# A nanobody on the helices of a tetratricopeptide repeat protein

This site poses a mixed chemical problem. The exposed helices offer patches of alanine and leucine, which reward close hydrophobic packing, but acidic and basic residues surround those patches. A binder has to fill the greasy areas while placing the right charge, or none, beside each charged neighbor.

The target is a tetratricopeptide repeat protein from Planktomarina, possibly one domain of it. Such repeats are built from paired helices and often serve as protein-binding surfaces. Its sequence is: MSSVLCKLKSIVAATCFFVAATGMAAGQSVRLDPLFDRLKNVDAADALALEAKIRQEWSKSGSPAADLLLSRAKIAIDAGDQKTAMGYLTALTDHTPKFAEGWNLSAVTLFNMGKIGPALAALERALSLEPRHFQALEGLVLIFDDAGLYQEAFEILRRIEAIHPHAEIISKARSRLEAKTLGQAL

The binder is a nanobody of 119 residues, numbered sequentially rather than by an antibody scheme. It starts as: EVQLVESGGGLVQPGGSLRLSCAASGRTDRVDYMGWFRQAPGQEREFVALIKLSDDSTDYSDSAKGRFTISRDNAKNTVYLQMNSLKPEDTGVYFCAAIRVGWAGHDYWGQGTQVTVSS

Folding the sequences together gives this model.
């Protein structure tokens, strides 16, 4: 096992600990709670439309300037320009540090740059602000699975399933992670 | 990096029909779904219709079922919404959406096209 994997296990363990702690994003849950309640109970066809509506709400910082920075960062990420994206996201998180989506996109950008430690720290921040951020949880599943931390990845997948039972990651990853964790438990 | 251009909106009498088009360009190879949403003045944007690009399966809101049909031109990255039996409550700005799912996923939106149903 490489020293990189040992470092990843240490970072992942710390992230798992903080992910289990409730983040109290006061006020933002009023608009989001009805959408998440519906997301638990719709069929697969309607779930994608609700997912898009939740992402739209996550993109509303309450500041037009911050919303523009987020939009510019998304364009840069999509173009593969991680340096430009980080410039916008640094300004965004400096000025709106309680905006969960800023931290989530920072994590995406840092991960694309190969900076796994900083990416995990940004995911932890996003999840402390919005514990139901199923896209940030998908990032954790990806990182834990890649690191061979299958039990931790499966536990996060179960949390995603409780929030968004029709998330596409569930069908793609469930059988693999279940087999690896059940085999070890027996 | 995905650009969406809607067309086909207009003024129509109740019971009439319109066909909306949405042309997609740019990095469309990473798009999982395309669809239509609408927004009446003072209301939130609401789901109308969706098509999955991998297999062309479709889904509709309750208000659209039986009246609206989403389709696409396989070769042209163009999605259509055929709207029949239009009602005044269908009035609004119709937005095309392109959706890439997953952690790095994005929603891309067009500028919208106005549909007005009035007698």
């Amino acid at each position: 096992m490489s020293s990189v994997l040992c470092k990843l296990k240490s970072i992942v363990a710390a992230t798992c600990f903080f992910v289990a702690a409730t983040g109290m994003a006061a006020g933002q849950s009023v608009r989001l709670d009805p959408l998440f309640d519906r997301l638990k109970n719709v069929d697969a066809a309607d779930a994608l439309a609700l997912e898009a509506k939740i992402r739209q709400e996550w993109s509303k910082s309450g500041s037009p300037a911050a919303d523009l920075l987020l939009s510019r960062a998304k364009i840069a990420i999509d173009a593969g320009d991680q340096k430009t994206a980080m410039g916008y996201l640094t300004a965004l998180t400096d000025h709106t540090p309680k905006f969960a989506e800023g931290w989530n996109l920072s994590a995406v950008t840092l991960f694309n740059m190969g900076k796994i430690g900083p990416a995990l720290a940004a995911l932890e921040r996003a999840l402390s602000l919005e514990p139901r951020h199923f896209q940030a949880l998908e990032g954790l599943v990806l990182i834990f699975d890649d690191a061979g931390l299958y039990q931790e990845a499966f536990e996060i997948l179960r949390r995603i399933e409780a929030i968004h039972p029709h998330a596409e990651i569930i069908s793609k990853a469930r059988s693999r992670l279940e087999a690896k964790t059940l085999g070890q438990a027996l | 990096e995905v650009q969406l251009v809607e067309s086909g909106g207009g003024l129509v009498q109740p019971g009439g029909s319109l066909r909306l088009s949405c042309a997609a360009s740019g990095r469309t190879d990473r798009v999982d779904y395309m669809g239509w949403f609408r927004q009446a003045p003072g209301q939130e944007r609401e789901f109308v219709a969706l098509i999955k690009l991998s297999d062309d399966s479709t889904d509709y809101s309750d208000s659209a079922k039986g009246r609206f049909t989403i389709s696409r031109d396989n070769a042209k990255n163009t999605v259509y919404l055929q709207m029949n039996s239009l009602k005044p409550e269908d009035t609004g700005v119709y937005f095309c959406a392109a959706i890439r799912v997953g952690w790095a996923g994005h929603d891309y939106w067009g500028q919208g096209t106005q549909v007005t149903v009035s007698s």

Every structure and every effect on binding described here is computed, a reasonable guess rather than a measurement.

In the starting model, CDR3 makes the broadest contact. Binder W103 lies among target A107, V108, F111, L123, Q135, E138, G139 and L142, while binder R100 and D107 form salt bridges with target D78 and R55. Binder Y33 in CDR1 and L50 in CDR2 pack on target L48, and framework E44 pairs with target R31 and K53. Each candidate below is compared with the reference, the best design so far, and a substitution is carried forward only when its candidate replaces the reference.

## The CDR3 tip and its charged neighbors

The first candidate combines A104S + G105N, two neighboring substitutions in CDR3. Predicted affinity falls far below the reference, which stays unchanged. In the reference, A104 only grazes target V108 and G105 only grazes Q135, so little direct contact was at stake. The variant's pose is too uncertain to show what replaces it. One possible reason is that the added polar bulk disturbs a tightly placed loop, but the pair cannot be separated.

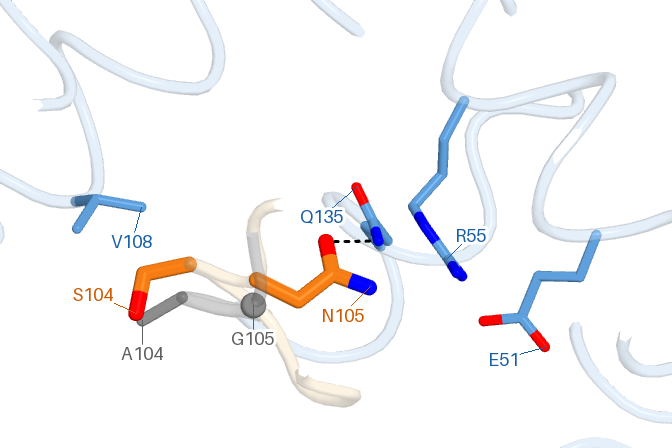
Close-up of A104S + G105N, with the old side chains gray, the new ones orange and target residues E51, R55, V108 and Q135 blue. These views use one predicted model apiece and draw its polar contacts as dashes; a bond that most other predictions lack is treated as absent in the text.

The next candidate carries R100K + W103T. It scores far below the reference, so neither substitution is kept. R100 forms a salt bridge with target D78. W103 packs across the hydrophobic patch, its side chain hydrogen-bonds to target N104, and its backbone bonds with E138. No reliable contacts can be read for K100 or T103. Threonine is much smaller than tryptophan and not aromatic, which probably leaves the patch poorly filled, although the lysine may contribute to the loss.

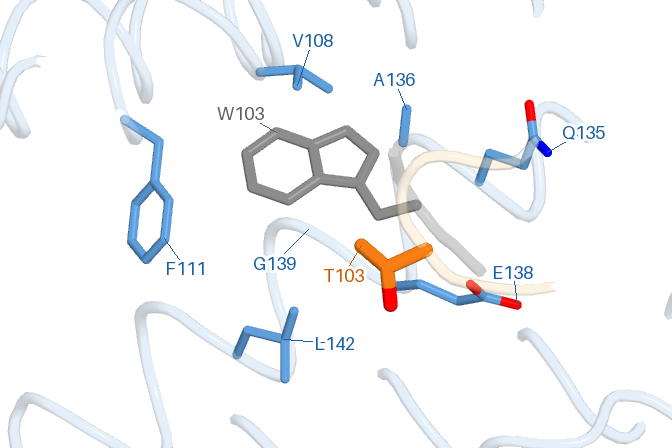
Close-up of W103T, with target residues V108, F111, Q135, A136, E138, G139 and L142.

D107Y comes next, alone. It is disfavored by the calculation, a plain loss, and D107 remains in the reference. This aspartate packs on target R55 and forms a salt bridge with it. The model gives no dependable placement for Y107, but tyrosine has no negative charge at neutral pH, so losing the charge pairing is a likely reason for the drop.

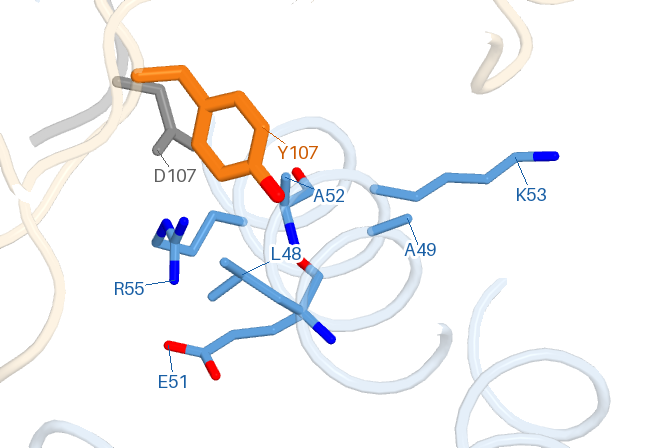
Close-up of D107Y laid onto the earlier design's pose, with target residues L48, A49, E51, A52, K53 and R55.

The following candidate joins I99L + W103S. Computed binding goes down by a large margin, and the reference stands. I99 has only marginal contact with target A52 and R55, whereas W103 covers the broad patch from A107 to L142. The contacts of both new residues are unresolved. Serine is small and polar, so it would be expected to fill little of the space under W103, but the pair does not show how much I99L adds to the loss.

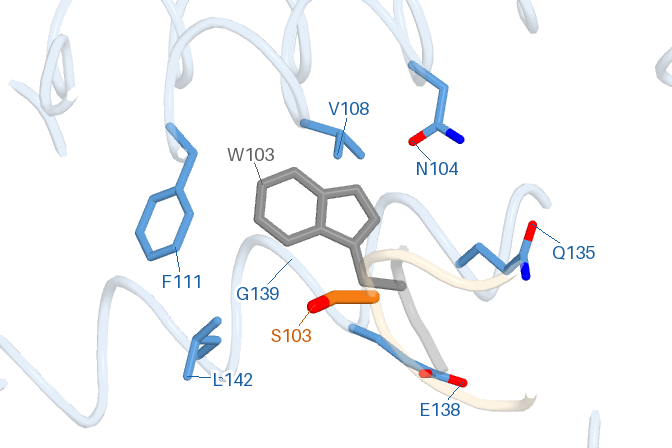
Close-up of W103S laid onto the earlier design's pose, with target residues N104, V108, F111, Q135, E138, G139 and L142.

R100G + W103I follows. The calculation again places the candidate far below the reference, and both original residues stay. G100 cannot make the side-chain salt bridge that R100 makes with target D78. I103 is hydrophobic, but it lacks the size and aromatic ring of the tryptophan that packs on target V108, F111 and L142. Either change could plausibly hurt, and without a trustworthy pose their shares remain unknown.

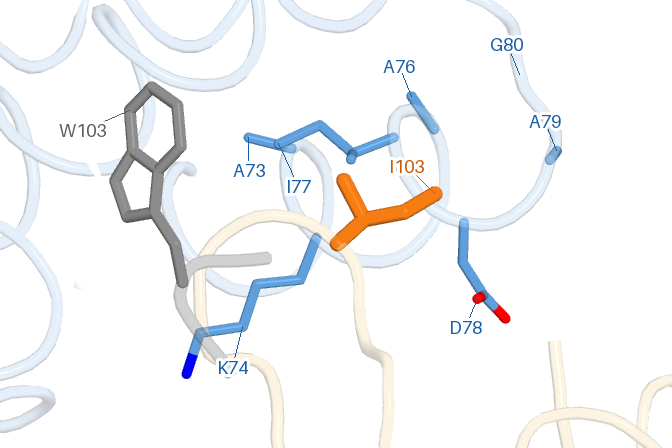
Close-up of W103I laid onto the earlier design's pose, with target residues A73, K74, A76, I77, D78, A79 and G80.

## The loop backbone and the CDR1 and CDR2 flanks

One candidate pairs R30K in CDR1 with G102S in CDR3. Predicted affinity falls sharply, and the reference does not change. R30 has only a slight contact with target D78, and lysine would preserve its positive charge. G102 uses its backbone to hydrogen-bond to target Q135. A side chain at this position may restrict the flexible glycine and upset that arrangement, but the uncertain pose and the paired change leave this open.

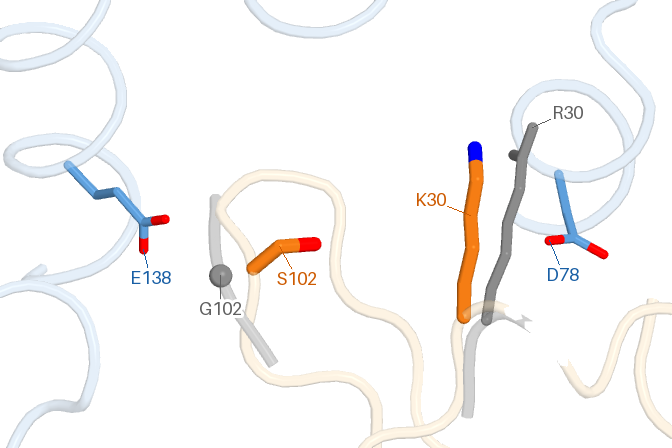
Close-up of G102S + R30K, with target residues D78 and E138.

D59N + G105L links a CDR2 substitution with one in CDR3. The candidate scores below the reference, a plain loss, and neither change is adopted. D59 packs on target A45 but also sits near D46, another negative charge. Asparagine would remove that repulsion, so the decline is not explained by charge at this position. G105 barely meets target Q135, and leucine there adds considerable bulk. The model does not settle where either new side chain goes, so the cause stays unresolved.

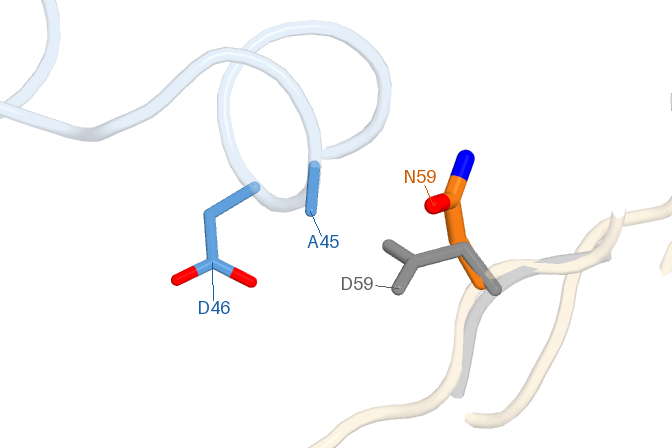
Close-up of D59N, with target residues A45 and D46.

I99L is now tried on its own. Computed binding goes down plainly, and isoleucine is retained. I99 lies at the edge of target A52 and R55 with little contact to either. Leucine is just as hydrophobic and has the same number of atoms, so the listed contacts do not explain the loss, and the variant's own contacts cannot be read with confidence.

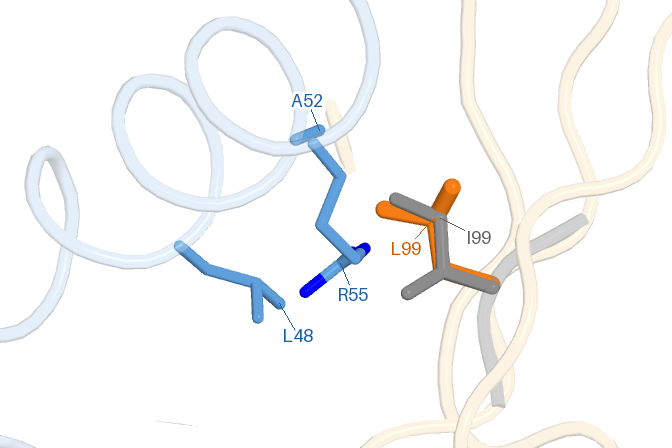
Close-up of I99L laid onto the earlier design's pose, with target residues L48, A52 and R55.

The next candidate combines Y33N in CDR1 with Y108R in CDR3. It is strongly disfavored by the calculation, and both tyrosines remain. Y33 packs on target L48 and hydrogen-bonds to E168, while Y108 hydrogen-bonds to D78. Asparagine is polar but has no aromatic ring with which to cover L48, a plausible source of loss. Arginine at 108 could in principle suit the acidic D78, yet no settled pose shows that it does, and the two effects cannot be divided.

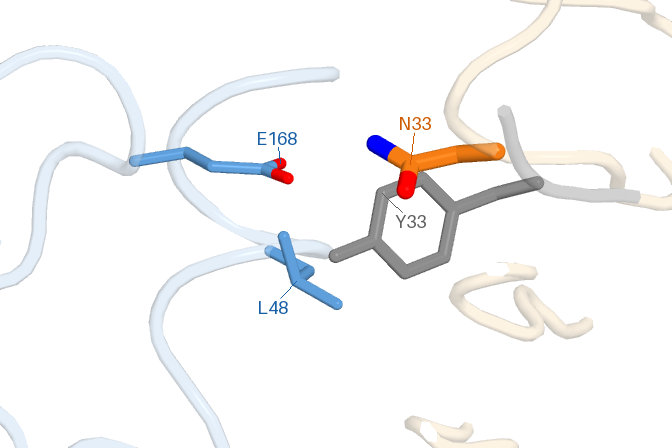
Close-up of Y33N, with target residues L48 and E168.

## The tryptophan patch and the base of CDR3

W103L tests the tryptophan position without a companion. Predicted affinity falls far below the reference, so W103 stays. Because this is a single substitution, the loss belongs to this position. Leucine is hydrophobic, but it is smaller, has no aromatic ring and cannot replace the side-chain hydrogen bond to target N104. Hydrophobicity alone therefore seems insufficient here, although L103 has no clearly predicted contacts of its own.

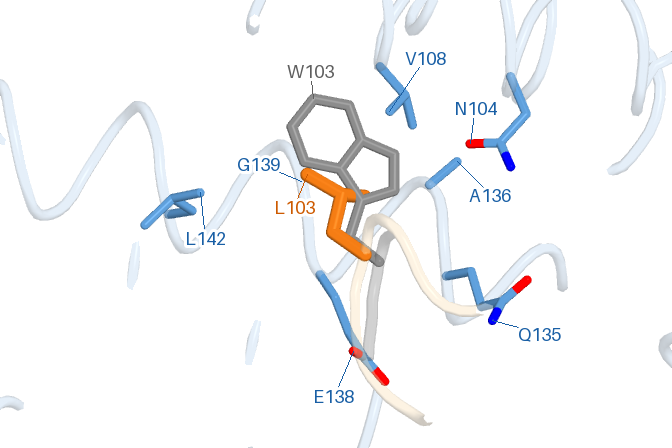
Close-up of W103L laid onto the earlier design's pose, with target residues N104, V108, Q135, A136, E138, G139 and L142.

R100N + G102L changes two nearby CDR3 residues. The candidate scores far below the reference, which again carries forward intact. Asparagine is neutral and cannot reproduce the salt bridge between R100 and target D78. Leucine puts a bulky side chain where G102 offers its backbone to target Q135. Loss of charge is one reasonable explanation, but the double change and unreliable pose prevent a firm assignment.

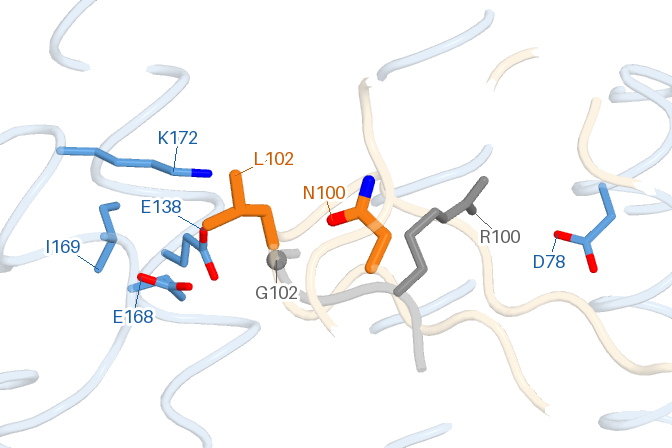
Close-up of G102L + R100N, with target residues D78, E138, E168, I169 and K172.

Y33I + I99R follows. Computed binding goes down, a plain loss, and the reference keeps Y33 and I99. Isoleucine could still offer a hydrophobic surface to target L48, but it cannot form the hydrogen bond that Y33 makes with E168. At 99, arginine brings a positive charge near target R55, so repulsion may also contribute. The model leaves the new contacts undefined, and neither substitution can be blamed alone.

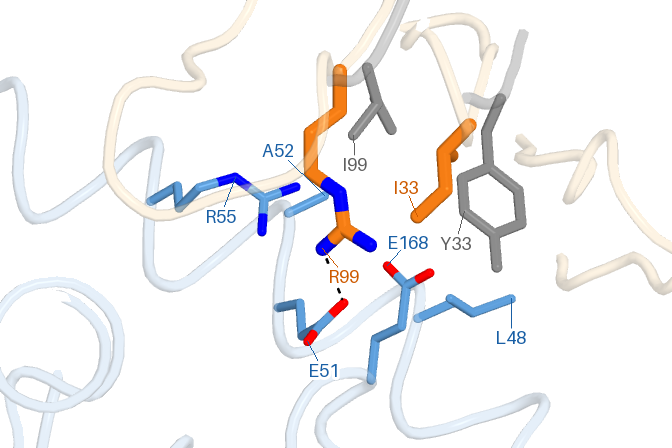
Close-up of Y33I + I99R, with target residues L48, E51, A52, R55 and E168.

## The CDR2 contact and the CDR3 edge

L50F is a single substitution in CDR2. Computed binding goes up plainly, and F50 enters the reference. L50 packs on target L48; F50 keeps that contact and also packs on A49. The larger aromatic side chain probably covers more of this hydrophobic surface.

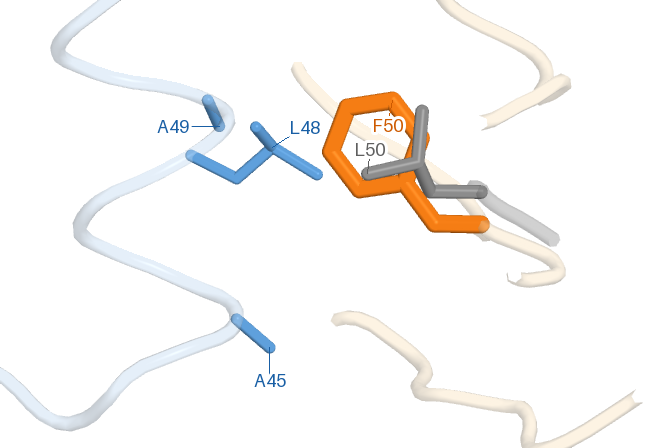
Close-up of L50F, with target residues A45, L48 and A49.

On the F50 background, the next candidate adds K52R + D107S. It scores far below the new reference, and neither substitution is kept. K52 only skims target E168, and arginine would retain its positive charge. D107 now packs on target A52 as well as R55, with the salt bridge to R55 intact. Serine has no charge to maintain that bridge, which likely matters, though K52R was not tested separately and the variant's pose is not dependable.

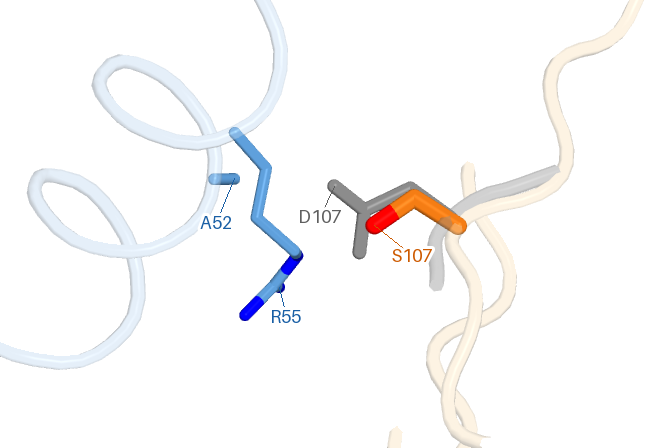
Close-up of D107S laid onto the earlier design's pose, with target residues A52 and R55.

D59S + H106Q joins the outer part of CDR2 to CDR3. The pair is favored by the calculation, a plain gain, and both substitutions join the reference. S59 still packs on target A45, as D59 did. H106 has only a weak contact with target D78, whereas the Q106 side chain hydrogen-bonds to the backbone of K74 and packs on that residue. This new polar contact may help, but the gain belongs to the pair.

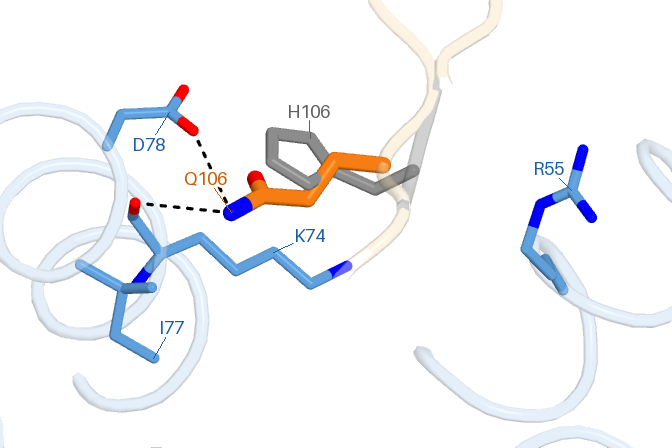
Close-up of H106Q, with target residues R55, K74, I77 and D78.

V101N is tested next in CDR3. Predicted affinity is essentially level with the reference, so V101 is retained. V101 packs on target E168; N101 hydrogen-bonds to it instead. Elsewhere, binder Y108 loses its packing on target D78. The new polar contact may be offset by that loss, consistent with little net change.

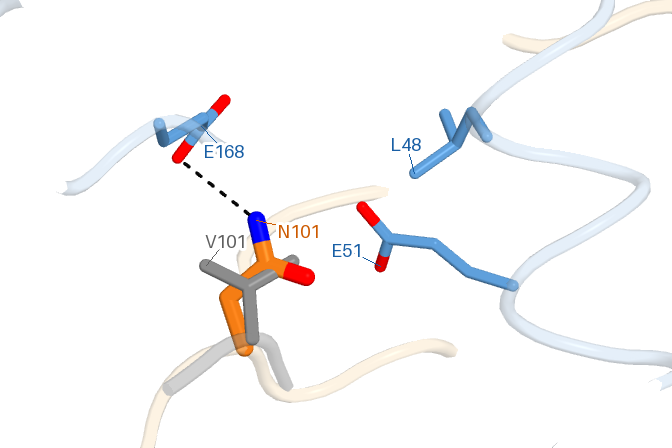
Close-up of V101N, with target residues L48, E51 and E168.

I99L + R100K now enters a reference that already has F50, S59 and Q106. This candidate scores above it by a plain margin, and both substitutions are kept. L99 packs on target L48 just as I99 did. K100 has no lasting target contact, so the salt bridge from R100 to D78 disappears, while framework F47 gains packing on target A45. That added hydrophobic contact may compensate, but the contacts do not fully explain the gain. I99L alone scored lower in the starting background, so its effect may depend on its surroundings or on K100.

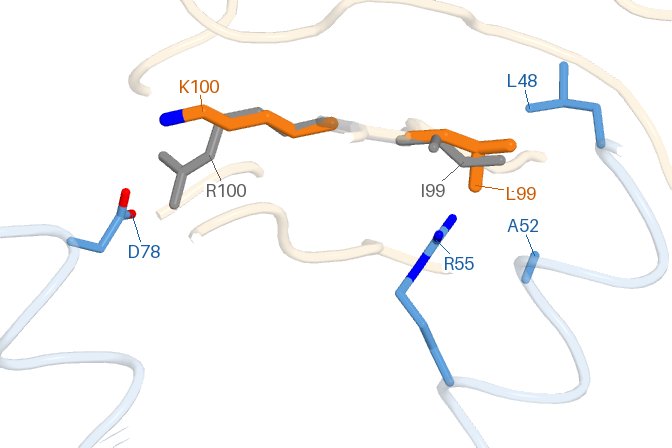
Close-up of I99L + R100K, with target residues L48, A52, R55 and D78.

## What this target wants from a binder

The best design overall carries L50F, D59S, H106Q, I99L and R100K, and its computed binding is far above that of the start. Its sequence is: EVQLVESGGGLVQPGGSLRLSCAASGRTDRVDYMGWFRQAPGQEREFVAFIKLSDDSTSYSDSAKGRFTISRDNAKNTVYLQMNSLKPEDTGVYFCAALKVGWAGQDYWGQGTQVTVSS

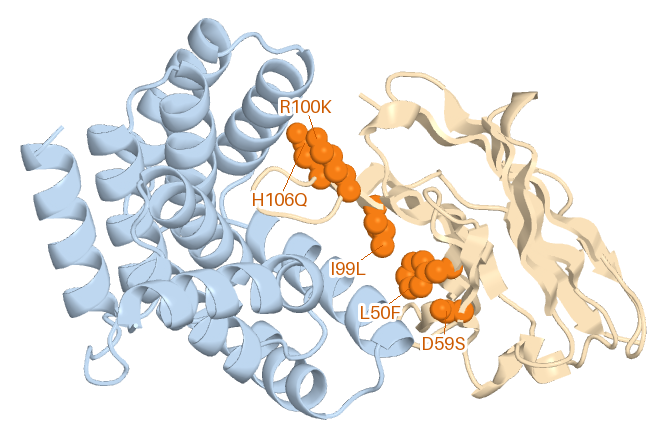
The whole final complex, with the target pale blue, the binder pale orange and the side chains that differ from the start shown as orange spheres.

The predictions favor a large aromatic side chain at binder position 103, over the target patch formed by A107, V108, F111, L123 and L142. Tryptophan also reaches N104. Leucine alone is much worse there, and threonine, serine and isoleucine fail in paired changes, so smaller replacements are best avoided.

At position 107, they favor a negative charge facing target R55. Tyrosine alone lowers the score, and serine does so in a pair. Position 50 suits an aromatic residue that can cover target L48 and A49. Keeping tyrosine at 33 also looks prudent, since it combines packing on L48 with a hydrogen bond to E168, but both replacements were tested alongside other changes.

Glycine at 102 and 105 is the cautious choice, because every candidate with a side chain added at either position loses, though always in a pair. Glutamine at 106 can reach the backbone of K74, and serine at 59 avoids placing an acid near D46; their benefit is known only together. Position 101 tolerates either valine or asparagine.

Positions 99 and 100 call for more care. Leucine and lysine are favored together in the improved background, even without the salt bridge to D78, but leucine alone is disfavored in the original one. The predictions therefore support retesting such substitutions as the surrounding interface changes, rather than treating a residue's effect as fixed.